# Nanobody edits against a Vagococcus DUF2922 protein

An aspartate on one strand of the target, a DUF2922 domain-containing protein from Vagococcus, sat between a lysine and an arginine of the starting nanobody and formed salt bridges with both. Elsewhere, the binder's CDR2 met the target's loops, while CDR3 ran along a strand and reached a helix.

Target sequence: MKQLRLVFSNSEDKQTTFRQNLCQEDLPREVIEAAMTVISDSHLFVKDGIDLYATPKAAYYTETIVTPIFGDTTI

Starting nanobody: DVQLVESGGGVVQPGGSLRLSCVASGYTSSIHTIGWYRQAPGKEREKVAHIDSHGHEYYADSAKGRFTISRDESKNTVYLQMNSLRPEDTAAYYCRAERAFSNDEYWGQGTLVTVSS

The two are predicted to dock like this:
């Protein structure tokens, strides 16, 4: 299972992460940058006066690989 | 490859006003945010305000209602207008620039503000 993680700094210079689950092909860099720009320019994600996704910083995929040893792990 | 130069600091009485300037030069494309930070002796550096490339402003609680950040794009300059100054505003004030899509950040050398009677 692969997740896309979009890293921002909030308006207090702290790291924040927007997470999206993906089961398909990796997105091109340009699409990811455009999505992050829309998120940061919207200023719609404000909590307690802090813009959570103020400045786009980085993006990466994470992947979890489960190797069963015994027993049913799909429950 | 970005240089920031602050000016406008000085000595002022309580209740007075100062306007700080931060001039940016060099490779300024993709600079997303320019902001002001301050550090008083013996204290940690703290954020005061920032302005982004679309003019969106942020103010720390200590600055709200007294300080105003603004930008003159024709001069690559960001201003901090500081009104109703108090002795606790005494600090070195630093300009910081931050790029989008990278961890690149740039700092100026600072300008000293002293508020005393």
């Amino acid at each position: 299972m692969k997740q896309l993680r979009l890293v921002f700094s909030n308006s207090e210079d702290k790291q924040t992460t927007f997470r999206q689950n993906l089961c398909q092909e990796d997105l091109p860099r340009e699409v990811i940058e455009a999505a992050m720009t829309v998120i940061s320019d919207s200023h719609l994600f404000v909590k307690d006066g802090i813009d959570l996704y103020a400045t786009p910083k980085a993006a990466y995929y994470t992947e979890t690989i489960v190797t069963p040893i015994f027993g049913d792990t799909t429950i | 490859d970005v240089q920031l130069v602050e000016s406008g600091g000085g000595v002022v009485q309580p209740g007075g006003s100062l306007r700080l300037s931060c001039v940016a030069s060099g490779y300024t494309s993709s600079i997303h945010t320019i902001g002001w930070y301050r550090q008083a002796p013996g204290k940690e550096r703290e954020k005061v305000a920032h302005i982004d490339s679309h003019g969106h402003e942020y103010y720390a609680d200590s600055a709200k209602g007294r300080f105003t950040i603004s930008r003159d794009e024709s001069k690559n300059t960001v201003y901090l207008q500081m009104n109703s100054l108090r002795p606790e505003d005494t600090a070195a004030y630093y300009c910081r620039a931050e790029r989008a899509f990278s961890n690149d950040e740039y700092w100026g050398q600072g300008t000293l503000v002293t508020v005393s009677s």

Residues are numbered sequentially along each chain, not by an antibody scheme. Every structure and outcome here came from computer prediction, and none from a laboratory measurement.

## 1. Tyr58Leu and Arg96Glu

With Tyr58Leu and Arg96Glu, predicted affinity was far lower, and the binder could not be placed reliably. In CDR2, Tyr58 had rested against the target's Ser11 and hydrogen-bonded to Glu12. In CDR3, Arg96 had paired with that central aspartate, Asp13. Leucine cannot make the side-chain hydrogen bond and glutamate would repel Asp13, so either could have been responsible.

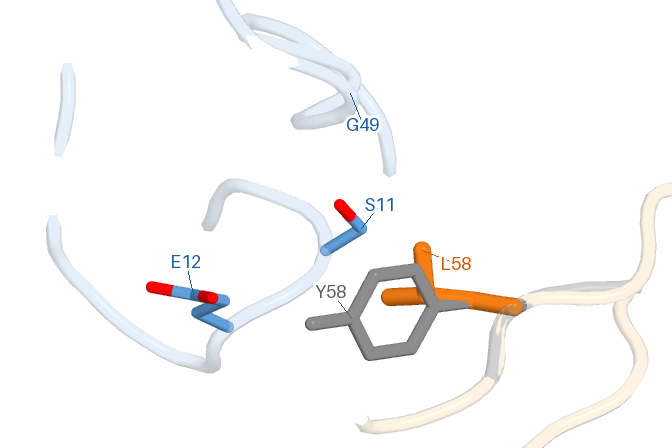
Tyr58Leu, laid onto the earlier pose, near target Ser11, Glu12 and Gly49, with the old side chain gray, the new one orange and target residues blue. These views use one predicted model apiece and draw its polar contacts as dashes; only those that persist from model to model count as bonds in the text.

## 2. Arg96Lys

Arg96Lys left predicted affinity about the same. Lysine kept the salt bridge to the target's Asp13, suggesting that either long, positive side chain could serve. The starting design remained the best design so far.

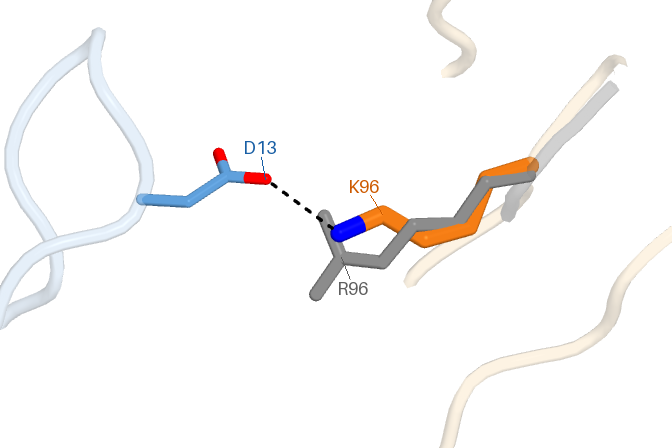
Arg96Lys beside target Asp13.

## 3. Tyr58Ser and Phe101Tyr

Tyr58Ser with Phe101Tyr was predicted to bind far more weakly, with no dependable binding position. Phe101 in CDR3 had nestled against the target's Glu33, Met36 and Pro56. An added hydroxyl might have fitted poorly there, but the loss of the ring at binder position 58 could equally explain the result.

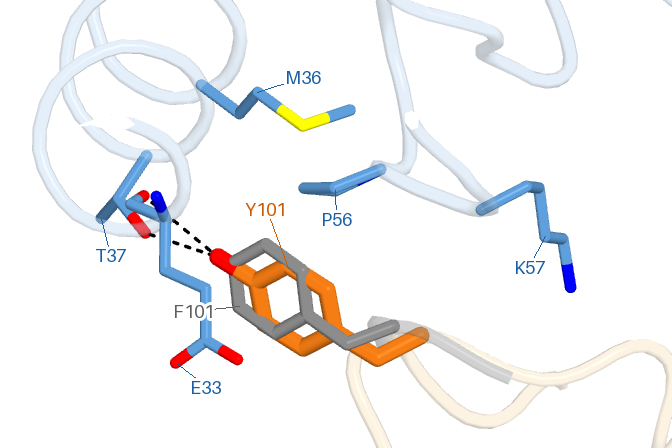
Phe101Tyr among target Glu33, Met36, Thr37, Pro56 and Lys57.

## 4. Tyr58Lys and Phe101Glu

Combining Tyr58Lys and Phe101Glu was predicted to diminish binding greatly, and the complex was again uncertain. Both aromatic rings gave way to charged chains. Glutamate would be an unlikely fit beside the target's nonpolar Met36 and acidic Glu33, though its effect was not isolated.

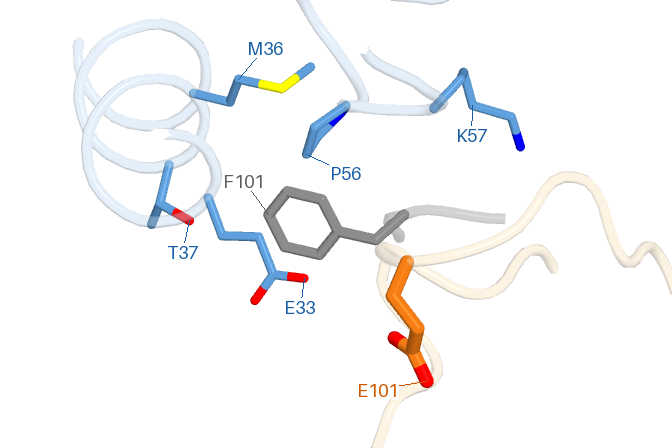
Phe101Glu, laid onto the earlier pose, near target Glu33, Met36, Pro56 and Lys57.

## 5. His56Tyr

His56Tyr was expected to make a stronger binder. This CDR2 residue lay against the target's His43 before and after, and the larger ring may have covered it better. Elsewhere, the binder's Lys47 and Arg96 gained close contact with Glu12 and Asp13 respectively, and its Glu98 replaced Thr33 in hydrogen-bonding to the target's Thr55. This became the best design so far.

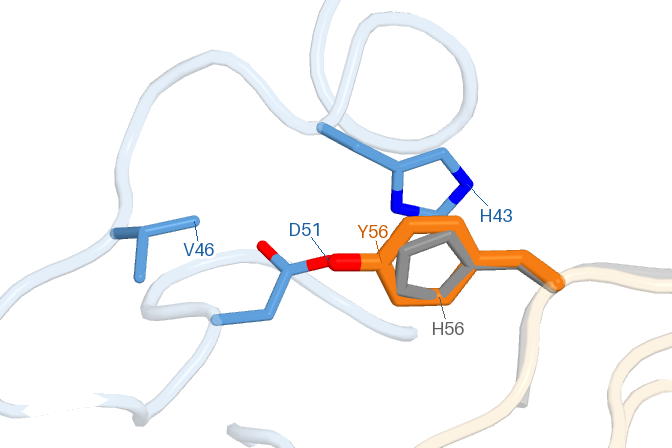
His56Tyr near target His43, Val46 and Asp51.

## 6. Ser102Lys

Ser102Lys made no clear difference to predicted binding and was not kept. Ser102 in CDR3 had held the target's Lys57 through its backbone. Lysine retained part of that hydrogen bonding, though not the backbone-to-backbone link.

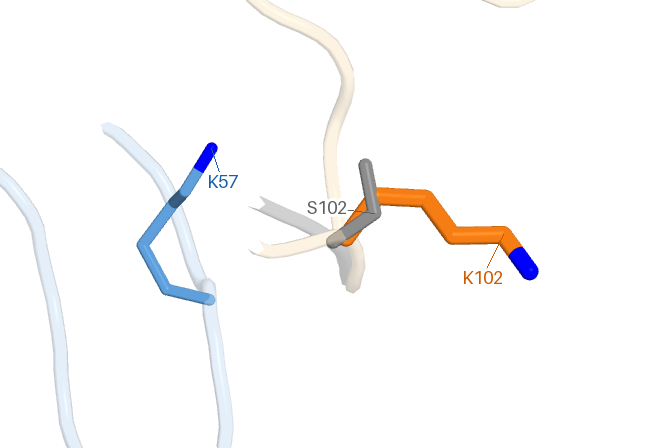
Ser102Lys beside target Lys57.

## 7. Tyr56Thr and Asp104Gln

Predicted affinity was lower with Tyr56Thr and Asp104Gln. Threonine still touched the target's His43 and even hydrogen-bonded to it, but several contacts elsewhere disappeared. Asp104 in CDR3 had only grazed the target's Lys57, and glutamine made no lasting contact. Losing the ring, the negative charge or both may have mattered.

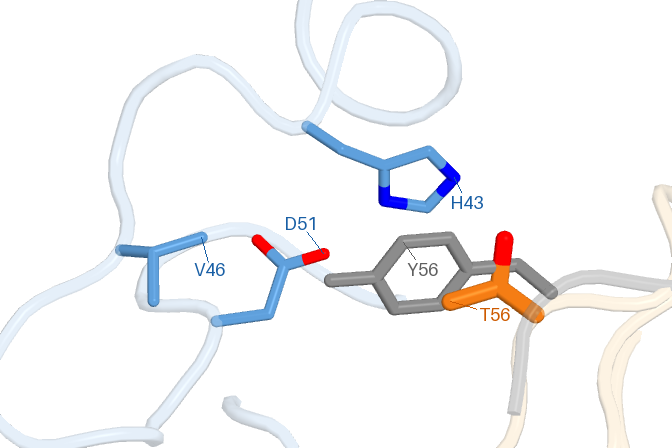
Tyr56Thr near target His43, Val46 and Asp51.

## 8. His54Lys

His54Lys was predicted to bind about as tightly as the best design so far, and was set aside. This CDR2 position traded a hydrogen bond to the target's helical Asp41 for simple contact. Despite the opposite charges, no salt bridge formed.

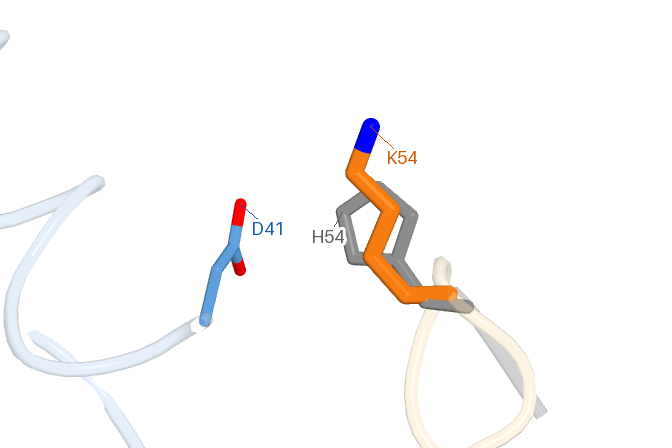
His54Lys beside target Asp41.

## 9. Tyr58His and Arg96Ile

Tyr58His with Arg96Ile was expected to be a far weaker binder, and no trustworthy complex emerged. Isoleucine could not replace the salt bridge to the target's Asp13, while histidine offered a smaller ring to Ser11 and Glu12.

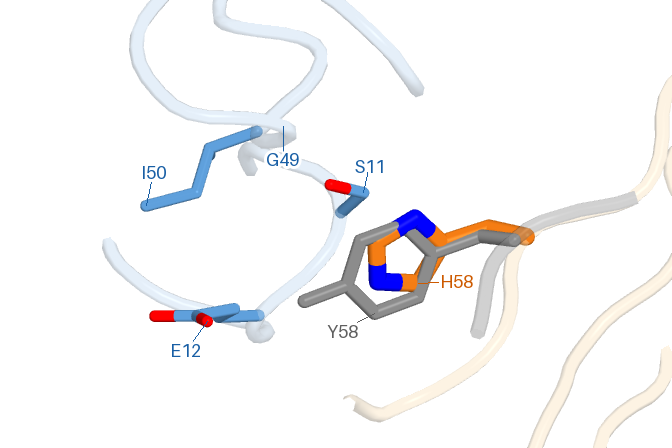
Tyr58His near target Ser11, Glu12, Gly49 and Ile50.

## 10. Tyr56Ser and Tyr58His

Predicted affinity was also far lower with Tyr56Ser and Tyr58His, and the binder's placement was unresolved. Arg96 was still present, so shrinking the CDR2 residues that covered the target's His43, Ser11 and Glu12 was apparently enough to unsettle the interface.

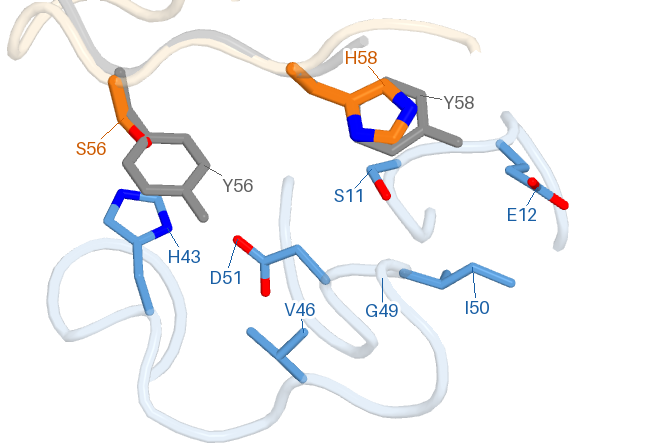
Tyr56Ser and Tyr58His near target Ser11, Glu12, His43 and Val46.

## 11. Ser53Tyr and Arg99Lys

Together, Ser53Tyr and Arg99Lys were predicted to boost binding. Ser53 in CDR2 had made no stable contact, whereas tyrosine reached the target's Asp41 with a hydrogen bond, and neighbouring His54 settled against the same aspartate. Lys99 in CDR3 kept arginine's backbone hydrogen bond to the target's Lys57. The contacts pointed toward tyrosine, but neither edit was tried alone. Both were carried forward.

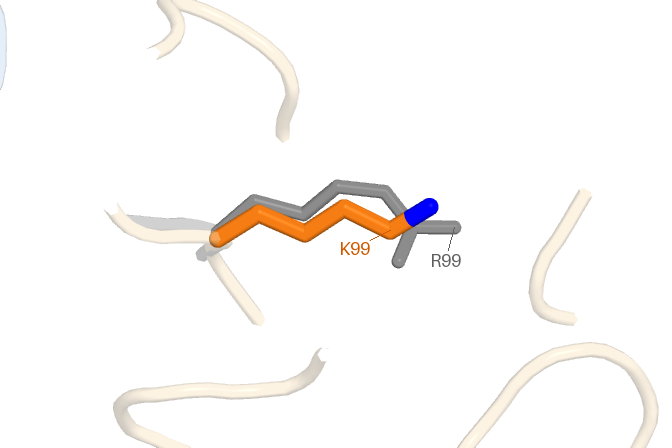
Arg99Lys, with no target residue close enough to be drawn.

## 12. Thr33Lys

With Thr33Lys, predicted affinity was essentially unchanged, so the edit was dropped. Threonine in CDR1 had only brushed the target's Thr55, while lysine formed a salt bridge with Asp13 and a hydrogen bond to the Asn10 backbone. Already paired with the binder's Lys47 and Arg96, Asp13 perhaps had little more to offer.

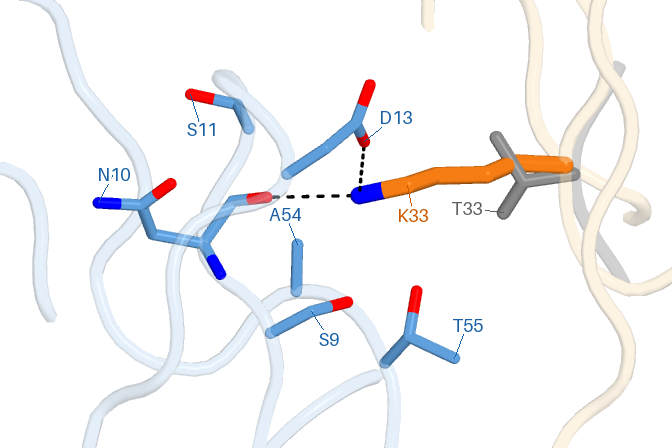
Thr33Lys near target Asn10, Asp13 and Thr55.

## 13. Glu98Asp and Ser102Gly

Glu98Asp with Ser102Gly was predicted to bind about equally well, and neither was kept. Glu98 in CDR3 had bonded to the target's Thr55 and Lys57, but lay close to the like charge of Asp13. The shorter aspartate withdrew from both attraction and repulsion, which may have cancelled out. Glycine preserved the backbone pairing with Lys57.

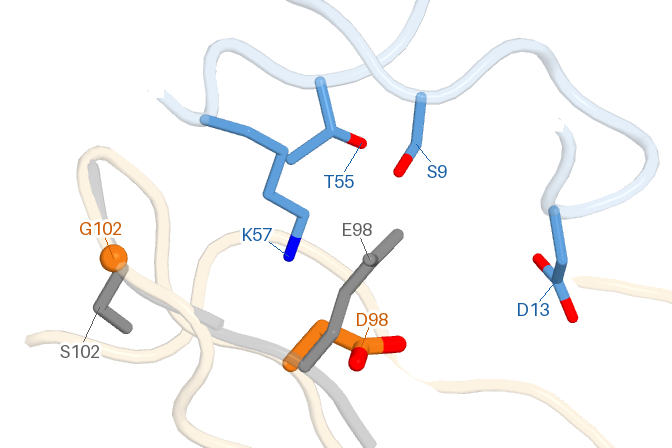
Glu98Asp and Ser102Gly near target Asp13, Thr55 and Lys57.

## 14. Tyr56Ala and Tyr58Thr

Tyr56Ala and Tyr58Thr gave a design predicted to bind far more weakly, without a credible bound position. As in step 10, small side chains probably could not replace the rings against the target's His43, Ser11 and Glu12.

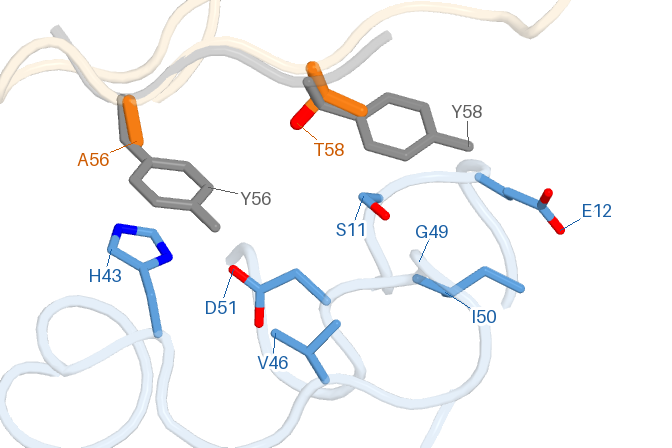
Tyr56Ala and Tyr58Thr near target Ser11, Glu12, His43 and Val46.

## 15. His54Lys and Asn103Tyr

The design with His54Lys and Asn103Tyr was predicted to bind more tightly. Asn103 in CDR3 had scarcely reached the target's Lys57, but tyrosine lay against both Lys57 and Ala58. Lys54 now formed a salt bridge with the target's Asp41, and Tyr53 drew closer to it. His54Lys alone had been neutral in step 8, which hinted at Tyr103, but Tyr53 had been absent then. Both edits joined the best design so far.

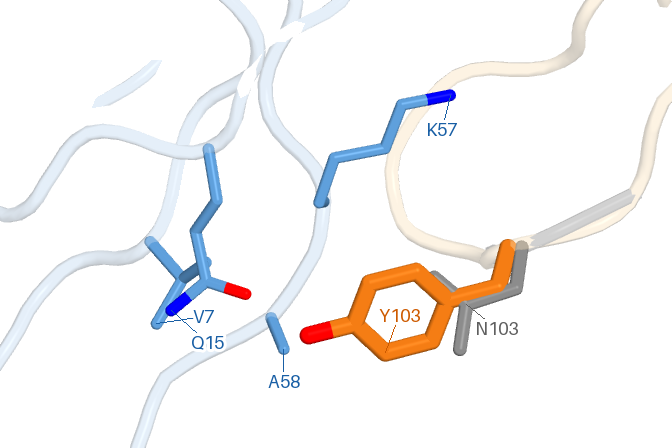
Asn103Tyr near target Val7, Gln15, Lys57 and Ala58.

## 16. Tyr58His and Arg96His

Tyr58His and Arg96His were predicted to diminish binding. His58 hydrogen-bonded to the target's Ser11 and Glu12 but no longer rested against Glu12. His96, shorter than arginine and mostly uncharged, lost the salt bridge to Asp13. The binder still had a defined position, perhaps supported by the edits gathered earlier.

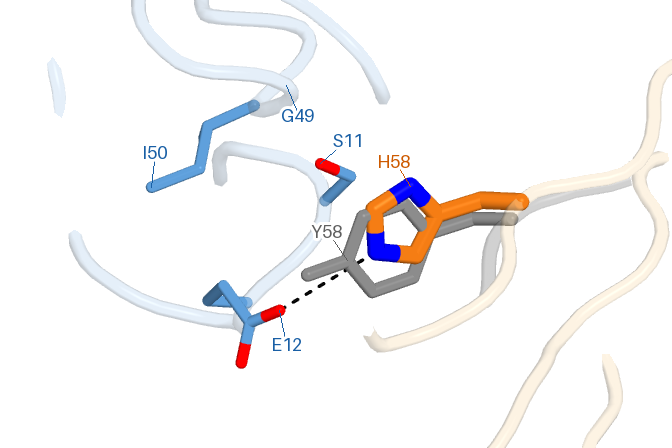
Tyr58His near target Ser11, Glu12, Gly49 and Ile50.

## 17. Glu98Ser

Predicted affinity held about level with Glu98Ser, which was not adopted. Serine gave up the contacts with the target's Thr55 and the salt bridge to Lys57, but also escaped Asp13's charge. As in step 13, glutamate seemed to bring little net benefit.

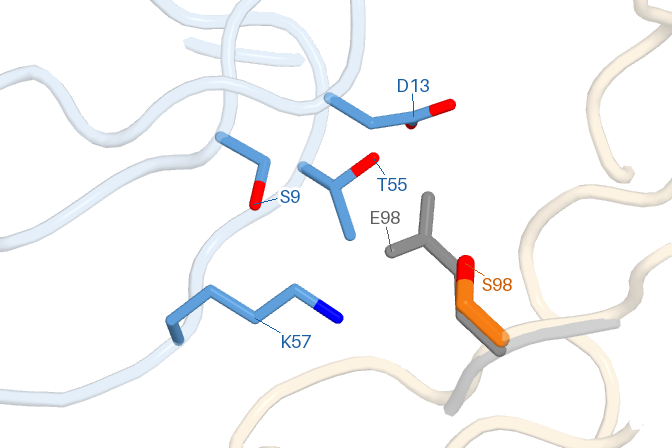
Glu98Ser near target Ser9, Asp13, Thr55 and Lys57.

## 18. Tyr58Trp and Glu98Trp

Predicted affinity was higher with Tyr58Trp and Glu98Trp. Trp58 still covered the target's Ser11 and Glu12, and exchanged the hydrogen bond to Glu12 for bonds to Ser11 and the Gly49 backbone. Trp98 kept the hydrogen bond and close contact with Thr55, shedding both the Lys57 salt bridge and the repulsion from Asp13. Either broad ring could have supplied the gain, and both were retained.

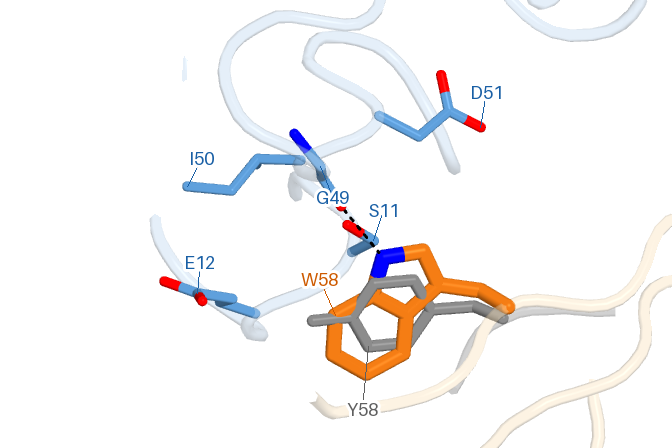
Tyr58Trp near target Ser11, Glu12, Gly49, Ile50 and Asp51.

## 19. His32Val and Asp52Thr

His32Val with Asp52Thr was expected to be a weaker binder. Valine in CDR1 hardly reached the target's Thr55, where histidine had rested. Threonine in CDR2 lost aspartate's hydrogen bond to the target's His43, and Tyr53 loosened against Asp41. Removing Asp52's negative charge from near Asp41 apparently did not compensate.

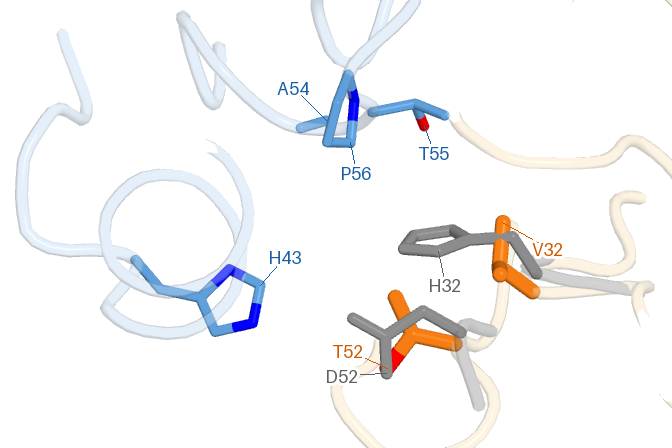
His32Val and Asp52Thr near target His43, Thr55 and Pro56.

## What the target wants

The best design overall came from step 18 and carried Ser53Tyr, His54Lys, His56Tyr, Tyr58Trp, Glu98Trp, Arg99Lys and Asn103Tyr. It was predicted to bind far more tightly than the start, with a confidently modelled interface.

Final nanobody: DVQLVESGGGVVQPGGSLRLSCVASGYTSSIHTIGWYRQAPGKEREKVAHIDYKGYEWYADSAKGRFTISRDESKNTVYLQMNSLRPEDTAAYYCRAWKAFSYDEYWGQGTLVTVSS

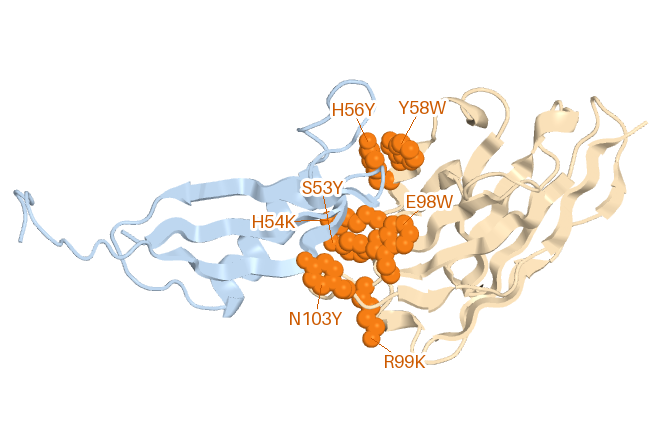
The final complex, with the target pale blue, the binder pale orange and side chains that differ from the start shown as orange spheres.

The predictions favored arginine or lysine at binder position 96, facing the target's Asp13 alongside the unedited framework residues Tyr37 and Lys47. In CDR2, they favored large aromatics: tyrosine at 56 against His43, and tryptophan or tyrosine at 58 over Ser11 and Glu12. The binder's Tyr53 and Lys54 together suited the target's Asp41.

In CDR3, the favored design placed Trp98 on the target's Thr55, Phe101 against Glu33, Met36 and Pro56, and Tyr103 along Lys57 and Ala58. Binder positions 99 and 102 worked through the backbone and tolerated the substitutions tried.

The predictions argued against removing the positive charge at 96, shrinking the rings at 56 or 58, replacing Phe101, or giving up His32 and Asp52 together. Those warnings all came from paired edits, so individual contributions remained uncertain. Adding another positive charge beside the target's Asp13 brought no predicted gain.